The binder covered a mostly helical surface of the target, a DUF2489 domain-containing protein from Burkholderiales, where nonpolar and aromatic side chains lay among charged, largely acidic ones. It was a 63-residue minibinder that met this surface with two helices. All structures and binding changes described here were computed, and none was measured in the laboratory.

Target sequence: MKKHTTHWEYVRSVRQQVVSTAQAMLDGRLSFLIGSRQLAGLRHETDITDDDADFLIFVAIDSETDAFPLGSVREHWDQRALAKLEPKIKEAEFWASTVGADACRSLIARFAE

Starting binder sequence: MRYQRKVLELMDRRLEELERRAAAGDPEARREYERLAGTRELLAESFPEMIRLREEFEGGAAQ

Computed backbone of the complex, before any changes:
Amino acid sequence: MKKHTTHWEYVRSVRQQVVSTAQAMLDGRLSFLIGSRQLAGLRHETDITDDDADFLIFVAIDSETDAFPLGSVREHWDQRALAKLEPKIKEAEFWASTVGADACRSLIARFAE
Amino acid sequence: MRYQRKVLELMDRRLEELERRAAAGDPEARREYERLAGTRELLAESFPEMIRLREEFEGGAAQ
Repeated sequence: MKKHTTHWEYVRSVRQQVVSTAQAMLDGRLSFLIGSRQLAGLRHETDITDDDADFLIFVAIDSETDAFPLGSVREHWDQRALAKLEPKIKEAEFWASTVGADACRSLIARFAE
Repeated sequence: MRYQRKVLELMDRRLEELERRAAAGDPEARREYERLAGTRELLAESFPEMIRLREEFEGGAAQ
């Protein structure tokens, strides 16, 4: 049945998206806050347990930072209010990179094949 | 503290598994244990500050 082949091809493509996202985070091309939100959202599509330790790191990061305006949402915020919060967003970004970097490397190693 | 305790509990379960495998001589499990334990410590130490940032942000976001 084509659905079984299509399912595994889909899982493989999502796993490669995880690798690409994690590598971009490590390379500084993608924010760790944005990247963590993306990885937390992708975890259900990778055919892996819900309590996987690497994905749980990104769930924790996203859970603690999910109120911060990121990307295009920032354009809809009062710019004075955003400017006051910017140092806190930068602090959260640094924190996320500190706690999430090793999990990024682990996911790349696990899913690179 | 919405999900913090659950995340730490799940990490602790994984650390127990890795510790048993490392004690049995699995060098990858030992490396994974040390890495995850360090991350768990950093995460636990940072939760109070992240809670303060989130509360301040949520309390002021509408202004």

Each trial mutated the baseline, meaning the best binder found up to that point, and was compared with it.

Trial 1, Val7Lys/Arg14Tyr/Ser46Val/Phe57Asp, was predicted to bind more weakly than the starting design, and the variant could not be placed reliably. Binder Phe57 had rested against target Ala67, Phe68, Pro69, Trp77 and Leu85, and binder Val7 against target Ala60. Putting charges into these nonpolar sites was a plausible cause, although no mutation was isolated.

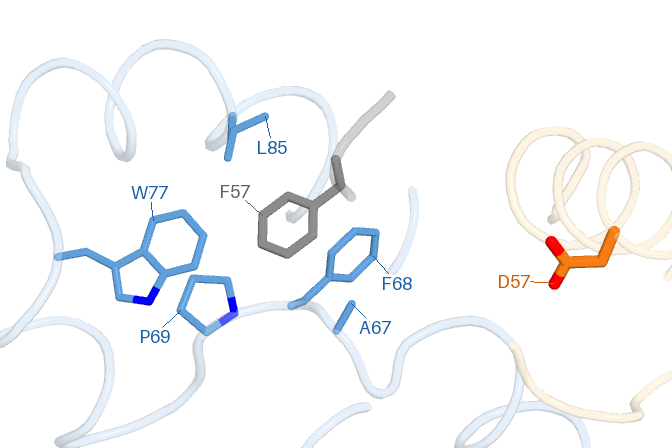
Phe57Asp, laid onto the baseline pose, is shown near target Phe68, Trp77 and Leu85, with the old side chain gray, the new one orange and target residues blue. Dashes in these pictures mark polar contacts in a single prediction; the text follows the consensus of the predictions, so the two can differ.

Trial 2, Gln4Arg/Arg54Lys/Glu56Asp/Ala61Leu, left predicted binding essentially unchanged. The binder's Lys54 and Asp56 preserved salt bridges to target Glu64 and Lys88, respectively, suggesting that charge mattered more there than exact length. Binder Arg4 replaced a hydrogen bond to target Glu64 with a salt bridge, and binder Leu61 reached target Trp77, without net benefit. The baseline was retained.

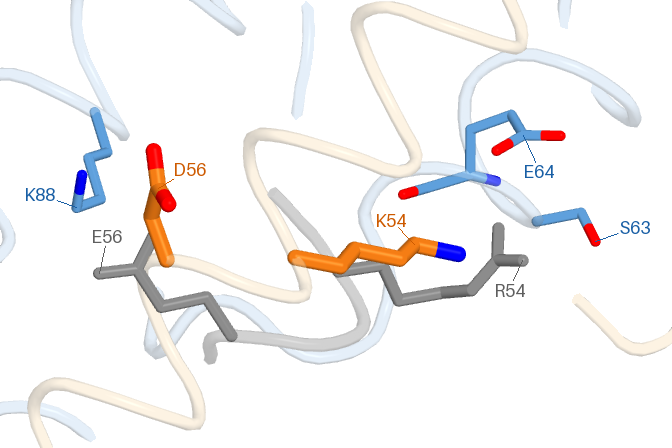
Arg54Lys and Glu56Asp are shown with target Ser63, Glu64 and Lys88.

In trial 3, Glu32Arg/Met50Phe/Phe57Met/Gln63Glu gave a predicted loss, with no dependable model of the complex. Binder positions 32 and 63 had made no steady contact, so the other two were likelier causes. A rigid ring may have fitted poorly where binder Met50 had lain against target Ala92 and Trp95, and methionine may have filled the site of binder Phe57 less well.

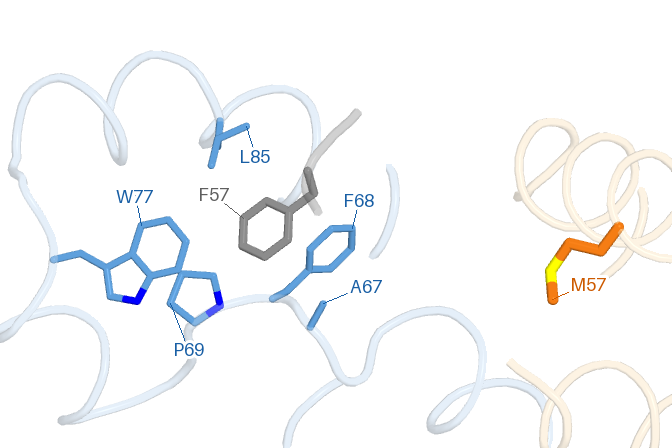
Phe57Met, laid onto the baseline pose, is shown with target Phe68, Trp77 and Leu85.

The trial 4 variant, Arg13Met/Leu42Ala/Ser46Arg/Glu49Lys, was expected to be a weaker binder, and its placement was uncertain. Binder Ser46 had hydrogen-bonded to target Trp95, while binder Leu42 had grazed target Thr98 and Val99. Any relief of the repulsion between binder Glu49 and target Glu91 was insufficient, and the contacts did not single out a cause.

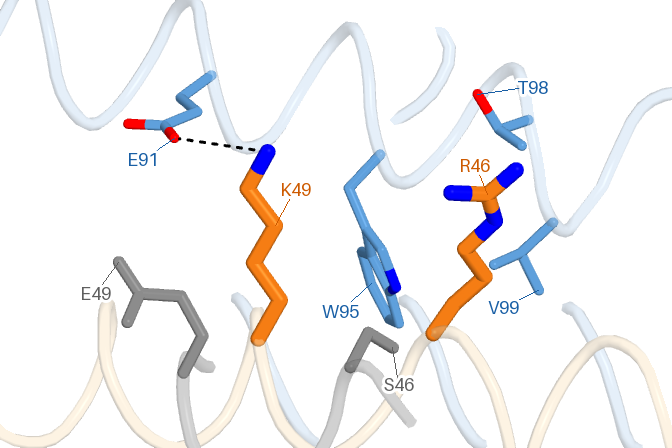
Ser46Arg and Glu49Lys are shown with target Glu91, Trp95, Thr98 and Val99.

Trial 5 tested Ser46Met/Ile51Leu and produced no appreciable change in predicted binding. Binder Met46 still lay against target Trp95 but lacked serine's hydrogen bond, which therefore appeared dispensable. Binder position 51 lost only a marginal contact with target Glu64. Neither mutation was kept.

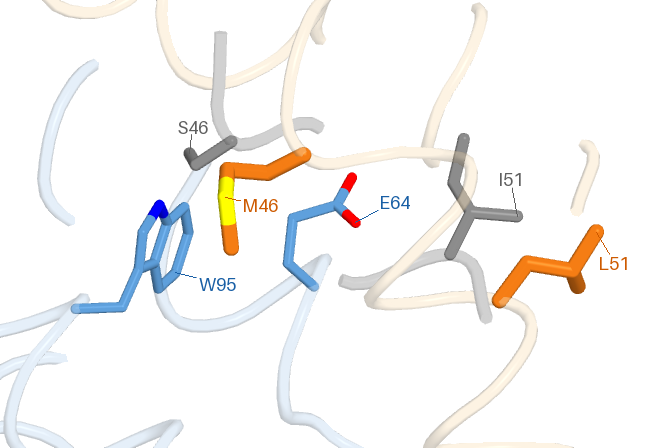
Ser46Met and Ile51Leu are shown with target Glu64 and Trp95.

With Ser46Arg/Glu56Gln/Phe57Leu, in trial 6, predicted binding again stayed level and the baseline stood. Binder Leu57 retained contact with target Phe68 and Leu85, so an aromatic ring was not essential. Binder Gln56 gave up the salt bridge to target Lys88, perhaps offset by a new one between binder Arg14 and target Asp51. Binder Arg46 leaned on target Trp95, making it unlikely that this mutation alone explained trial 4.

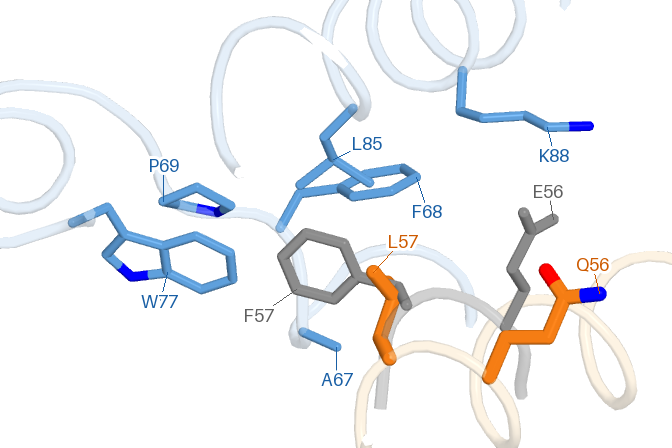
Phe57Leu and Glu56Gln are shown with target Phe68, Leu85 and Lys88.

Trial 7, Leu10Gly/Leu36Val/Met50Arg, was predicted to bind more tightly and became the baseline. Binder Arg50 kept methionine's contact with target Trp95, reached target Glu64 and formed a salt bridge with target Glu91. A long cationic side chain suited this mix of ring and acids, though its contribution was not isolated. Binder Val36 still touched target Ala53. Binder Gly10 largely withdrew from target Asp51 and Leu56, and binder Val7 now contacted the latter.

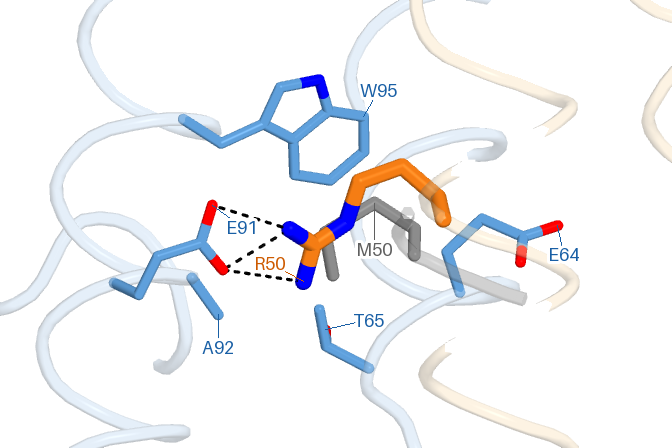
Met50Arg is shown with target Glu64, Glu91, Ala92 and Trp95.

A large predicted loss followed Val7Ile/Met11Lys/Arg13Val/Leu43Ala in trial 8, and no credible pose emerged. Binder Val7, Met11 and Leu43 had covered target Leu56, Ala60, Ile57 and Val99, and binder Arg13 had paired with target Asp51. The mutations thus added bulk and charge to a nonpolar patch, shortened a side chain covering it and removed a salt bridge. Any of these could have contributed.

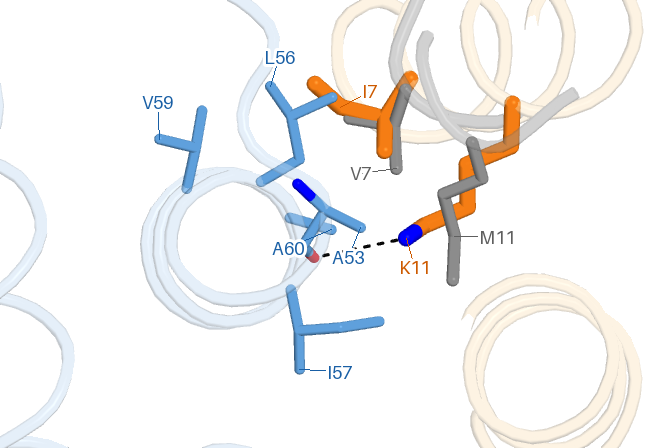
Val7Ile and Met11Lys are shown with target Leu56, Ile57 and Ala60.

In trial 9, Glu32Leu/Arg54Val/Glu56Asp was expected to be a much weaker binder and could not be docked with confidence. Arg54Val was the leading suspect because it removed the binder's salt bridge to target Glu64, which lysine had preserved in trial 2. Glu56Asp had been tolerated in that trial, and binder Glu32 had offered only a like charge near target Asp54.

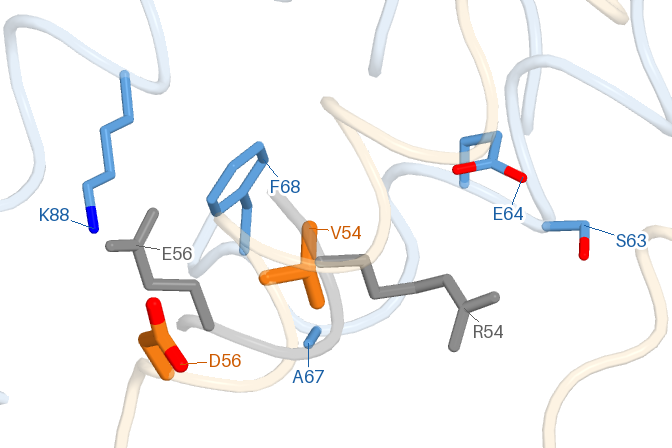
Arg54Val and Glu56Asp are shown with target Glu64, Phe68 and Lys88.

Trial 10, Met1Lys/Met11Phe/Arg14Asn/Arg35Pro, was predicted to bind far more weakly, leaving the arrangement of the chains unresolved. Binder Arg35 had formed a salt bridge with target Asp54, lain against target Asp102 and hydrogen-bonded to target Ser106. Proline could supply neither polar bond and tends to disrupt helices. Binder Phe11 may also have crowded target Ile57, which methionine had touched.

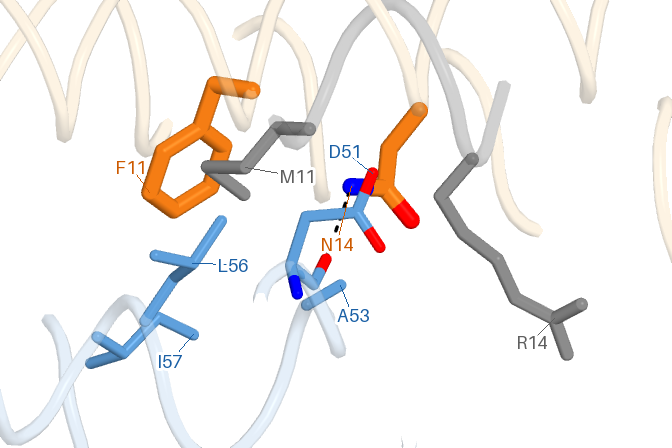
Met11Phe and Arg14Asn are shown with target Asp51, Ala53, Leu56 and Ile57.

Trial 11 introduced Gln4Leu alone, resulting in a predicted loss and an unreliable pose. Binder Gln4 had hydrogen-bonded to target Glu64, which a leucine side chain cannot do. Together with the tolerance of arginine in trial 2, this suggested that the position needed a hydrogen-bond donor facing the carboxylate.

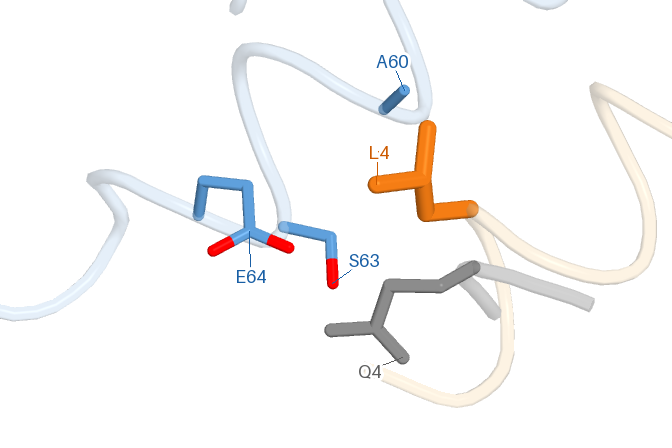
Gln4Leu is shown with target Ala60, Ser63 and Glu64.

For Met1Phe/Leu43Phe/Ser46Glu, in trial 12, the predicted loss was large and no trustworthy complex was obtained. Phenylalanine may have been too bulky where binder Leu43 had met target Val99. Binder position 46 had accepted methionine and arginine against target Trp95, but glutamate would have brought further negative charge to an acidic surface. These effects were not separated.

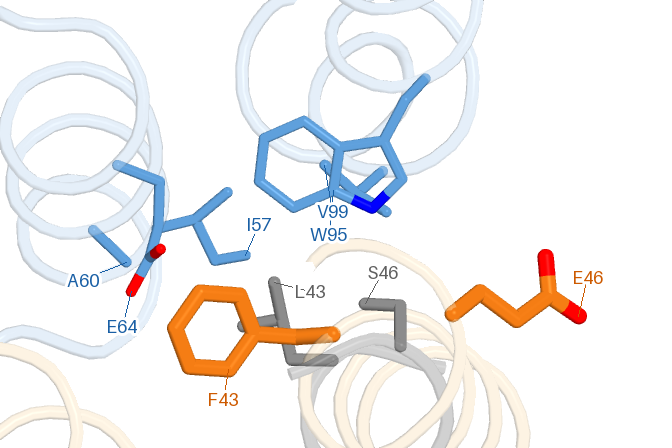
Leu43Phe and Ser46Glu are shown with target Ala60, Glu64, Trp95 and Val99.

The trial 13 variant, Thr39Gln, was expected to be a stronger binder and was carried forward. Binder Thr39 had touched target Ile57, whereas the longer glutamine hydrogen-bonded to the backbone of target Val99 and rested against target Asp102. Binder Arg35 also gained a salt bridge to target Asp102. These additions apparently outweighed the loss of the bridge between binder Arg50 and target Glu91.

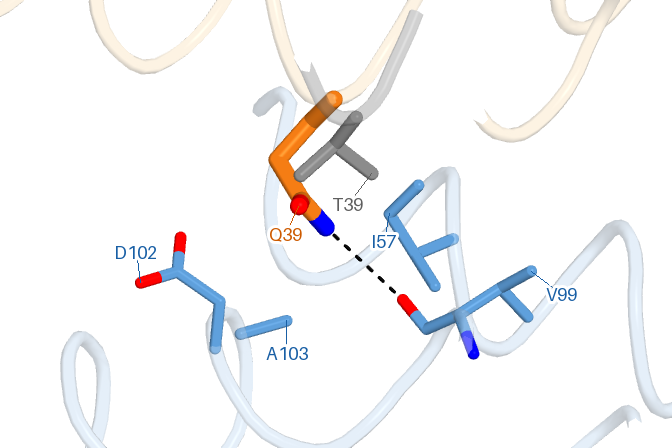
Thr39Gln is shown with target Ile57, Val99, Asp102 and Ala103.

Trial 14, Gly10Lys/Arg13Lys/Leu42Asp, was predicted to bind much more weakly, and its binding mode remained undetermined. Leu42Asp put a charge where the binder had made nonpolar contact with target Val99, a probable penalty. Binder Lys13 kept the charge of the arginine that had paired with target Asp51, but not its geometry. Binder Lys10 also restored bulk where glycine had left room.

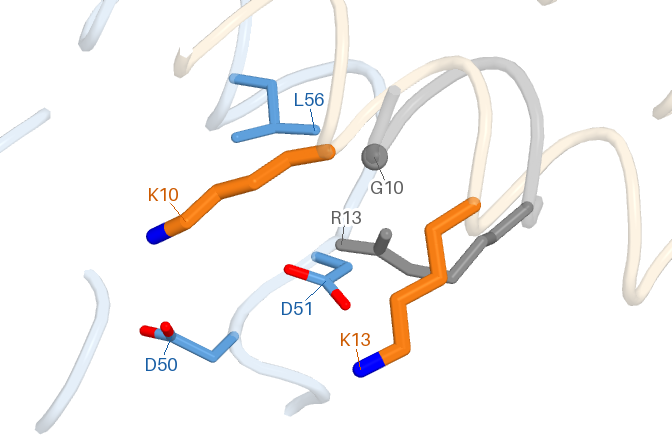
Gly10Lys and Arg13Lys are shown with target Asp50, Asp51 and Leu56.

Leu53Phe, in trial 15, made no clear difference to predicted binding and was not kept. Binder Leu53 had lacked a steady contact, while phenylalanine reached target Phe68, Lys88 and Ala92. The added contact at this site therefore brought no evident advantage.

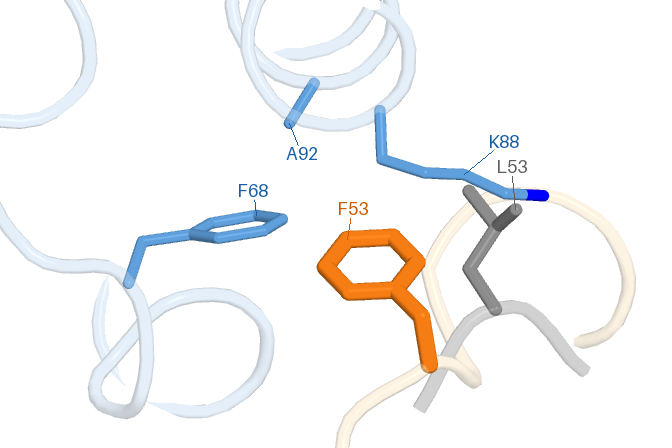
Leu53Phe is shown with target Phe68, Lys88 and Ala92, the old binder being laid onto the new pose.

Trial 16 combined Leu42Ala/Leu53Ile and gave a predicted loss. Binder Ile53 touched target Phe68, but binder Ala42 no longer reached target Val99, and binder Gln39 lost both its hydrogen bond to that residue's backbone and its contact with target Asp102. Binder Leu42 may thus have supported the neighboring glutamine as well as covering the valine.

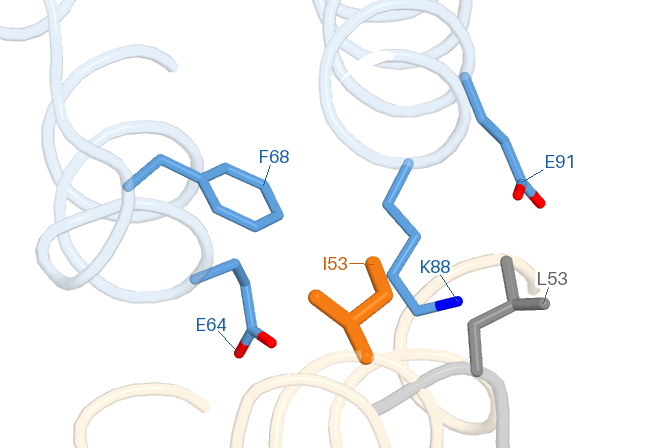
Leu53Ile is shown with target Glu64, Phe68, Lys88 and Glu91.

In trial 17, Met1Pro/Arg14Thr/Leu53Ile/Glu55Ala was predicted to bind more tightly and replaced the baseline. Binder Arg14 had only brushed target Asp51 and Ala53, whereas threonine hydrogen-bonded to the backbone of target Asp51. This was the likeliest source of the gain, since binder Pro1 scarcely met target Glu64 and binder Ile53 and Ala55 made no steady contact. The presence of Leu53Ile here also pointed to Leu42Ala as the cause in trial 16.

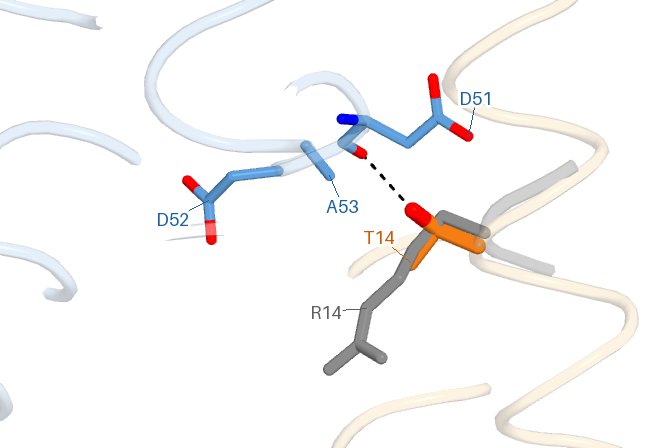
Arg14Thr is shown with target Asp51, Asp52 and Ala53.

Trial 18, Met11Leu/Ile51Asn, yielded a predicted gain, and both mutations were kept. Binder Leu11 contacted target Ala53 and Leu56, where methionine had contacted target Leu56 and Ile57, and the compact branched chain may have fitted better. Binder Asn51 had no steady target partner. Salt bridges re-formed between binder Arg50 and target Glu91 and between binder Glu56 and target Lys88, so the benefit may have been partly indirect.

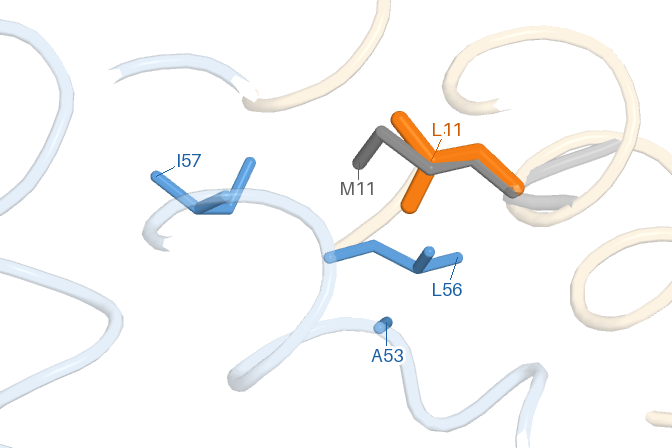
Met11Leu is shown with target Ala53, Leu56 and Ile57.

The trial 18 design was the best overall, combining the mutations of trials 7, 13, 17 and 18. It was predicted to bind far more tightly than the starting design, with a confidently modelled interface.

Final binder sequence: PRYQRKVLEGLDRTLEELERRAAAGDPEARREYERVAGQRELLAESFPERNRIRAEFEGGAAQ

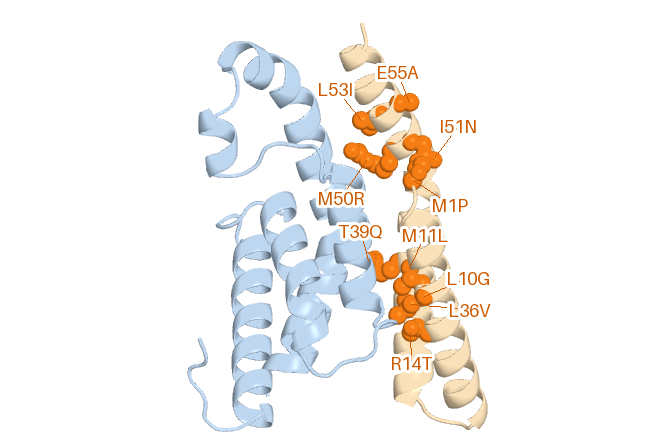
The final complex is shown with the target pale blue, the binder pale orange and side chains that differ from the start as orange spheres.

Overall, the predictions favored medium-sized aliphatic side chains over the target's central nonpolar patch: binder Val7 and Leu11 over target Ala53, Leu56, Val59 and Ala60, and binder Leu42 and Leu43 over target Val99. Binder position 57 suited phenylalanine or leucine against target Phe68 and Leu85. Around these contacts, the predictions favored hydrogen-bond donors, with binder Gln4 facing target Glu64, and binder Thr14 and Gln39 reaching the backbone of target Asp51 and Val99, respectively. Positive charges complemented the target's acids: binder Arg13 at target Asp51, binder Arg35 at target Asp54 and Asp102, binder Arg50 at target Glu91 beside Trp95, and arginine or lysine at binder position 54 against target Glu64.

The predictions disfavored a nonpolar residue at binder position 4 and, less certainly because the mutations came in groups, charges at binder positions 7, 11, 42 and 57, aromatic rings at 11, 43 and 50, alanine at 42 or 43, glutamate at 46, proline at 35 and loss of the positive charge at 13 or 54.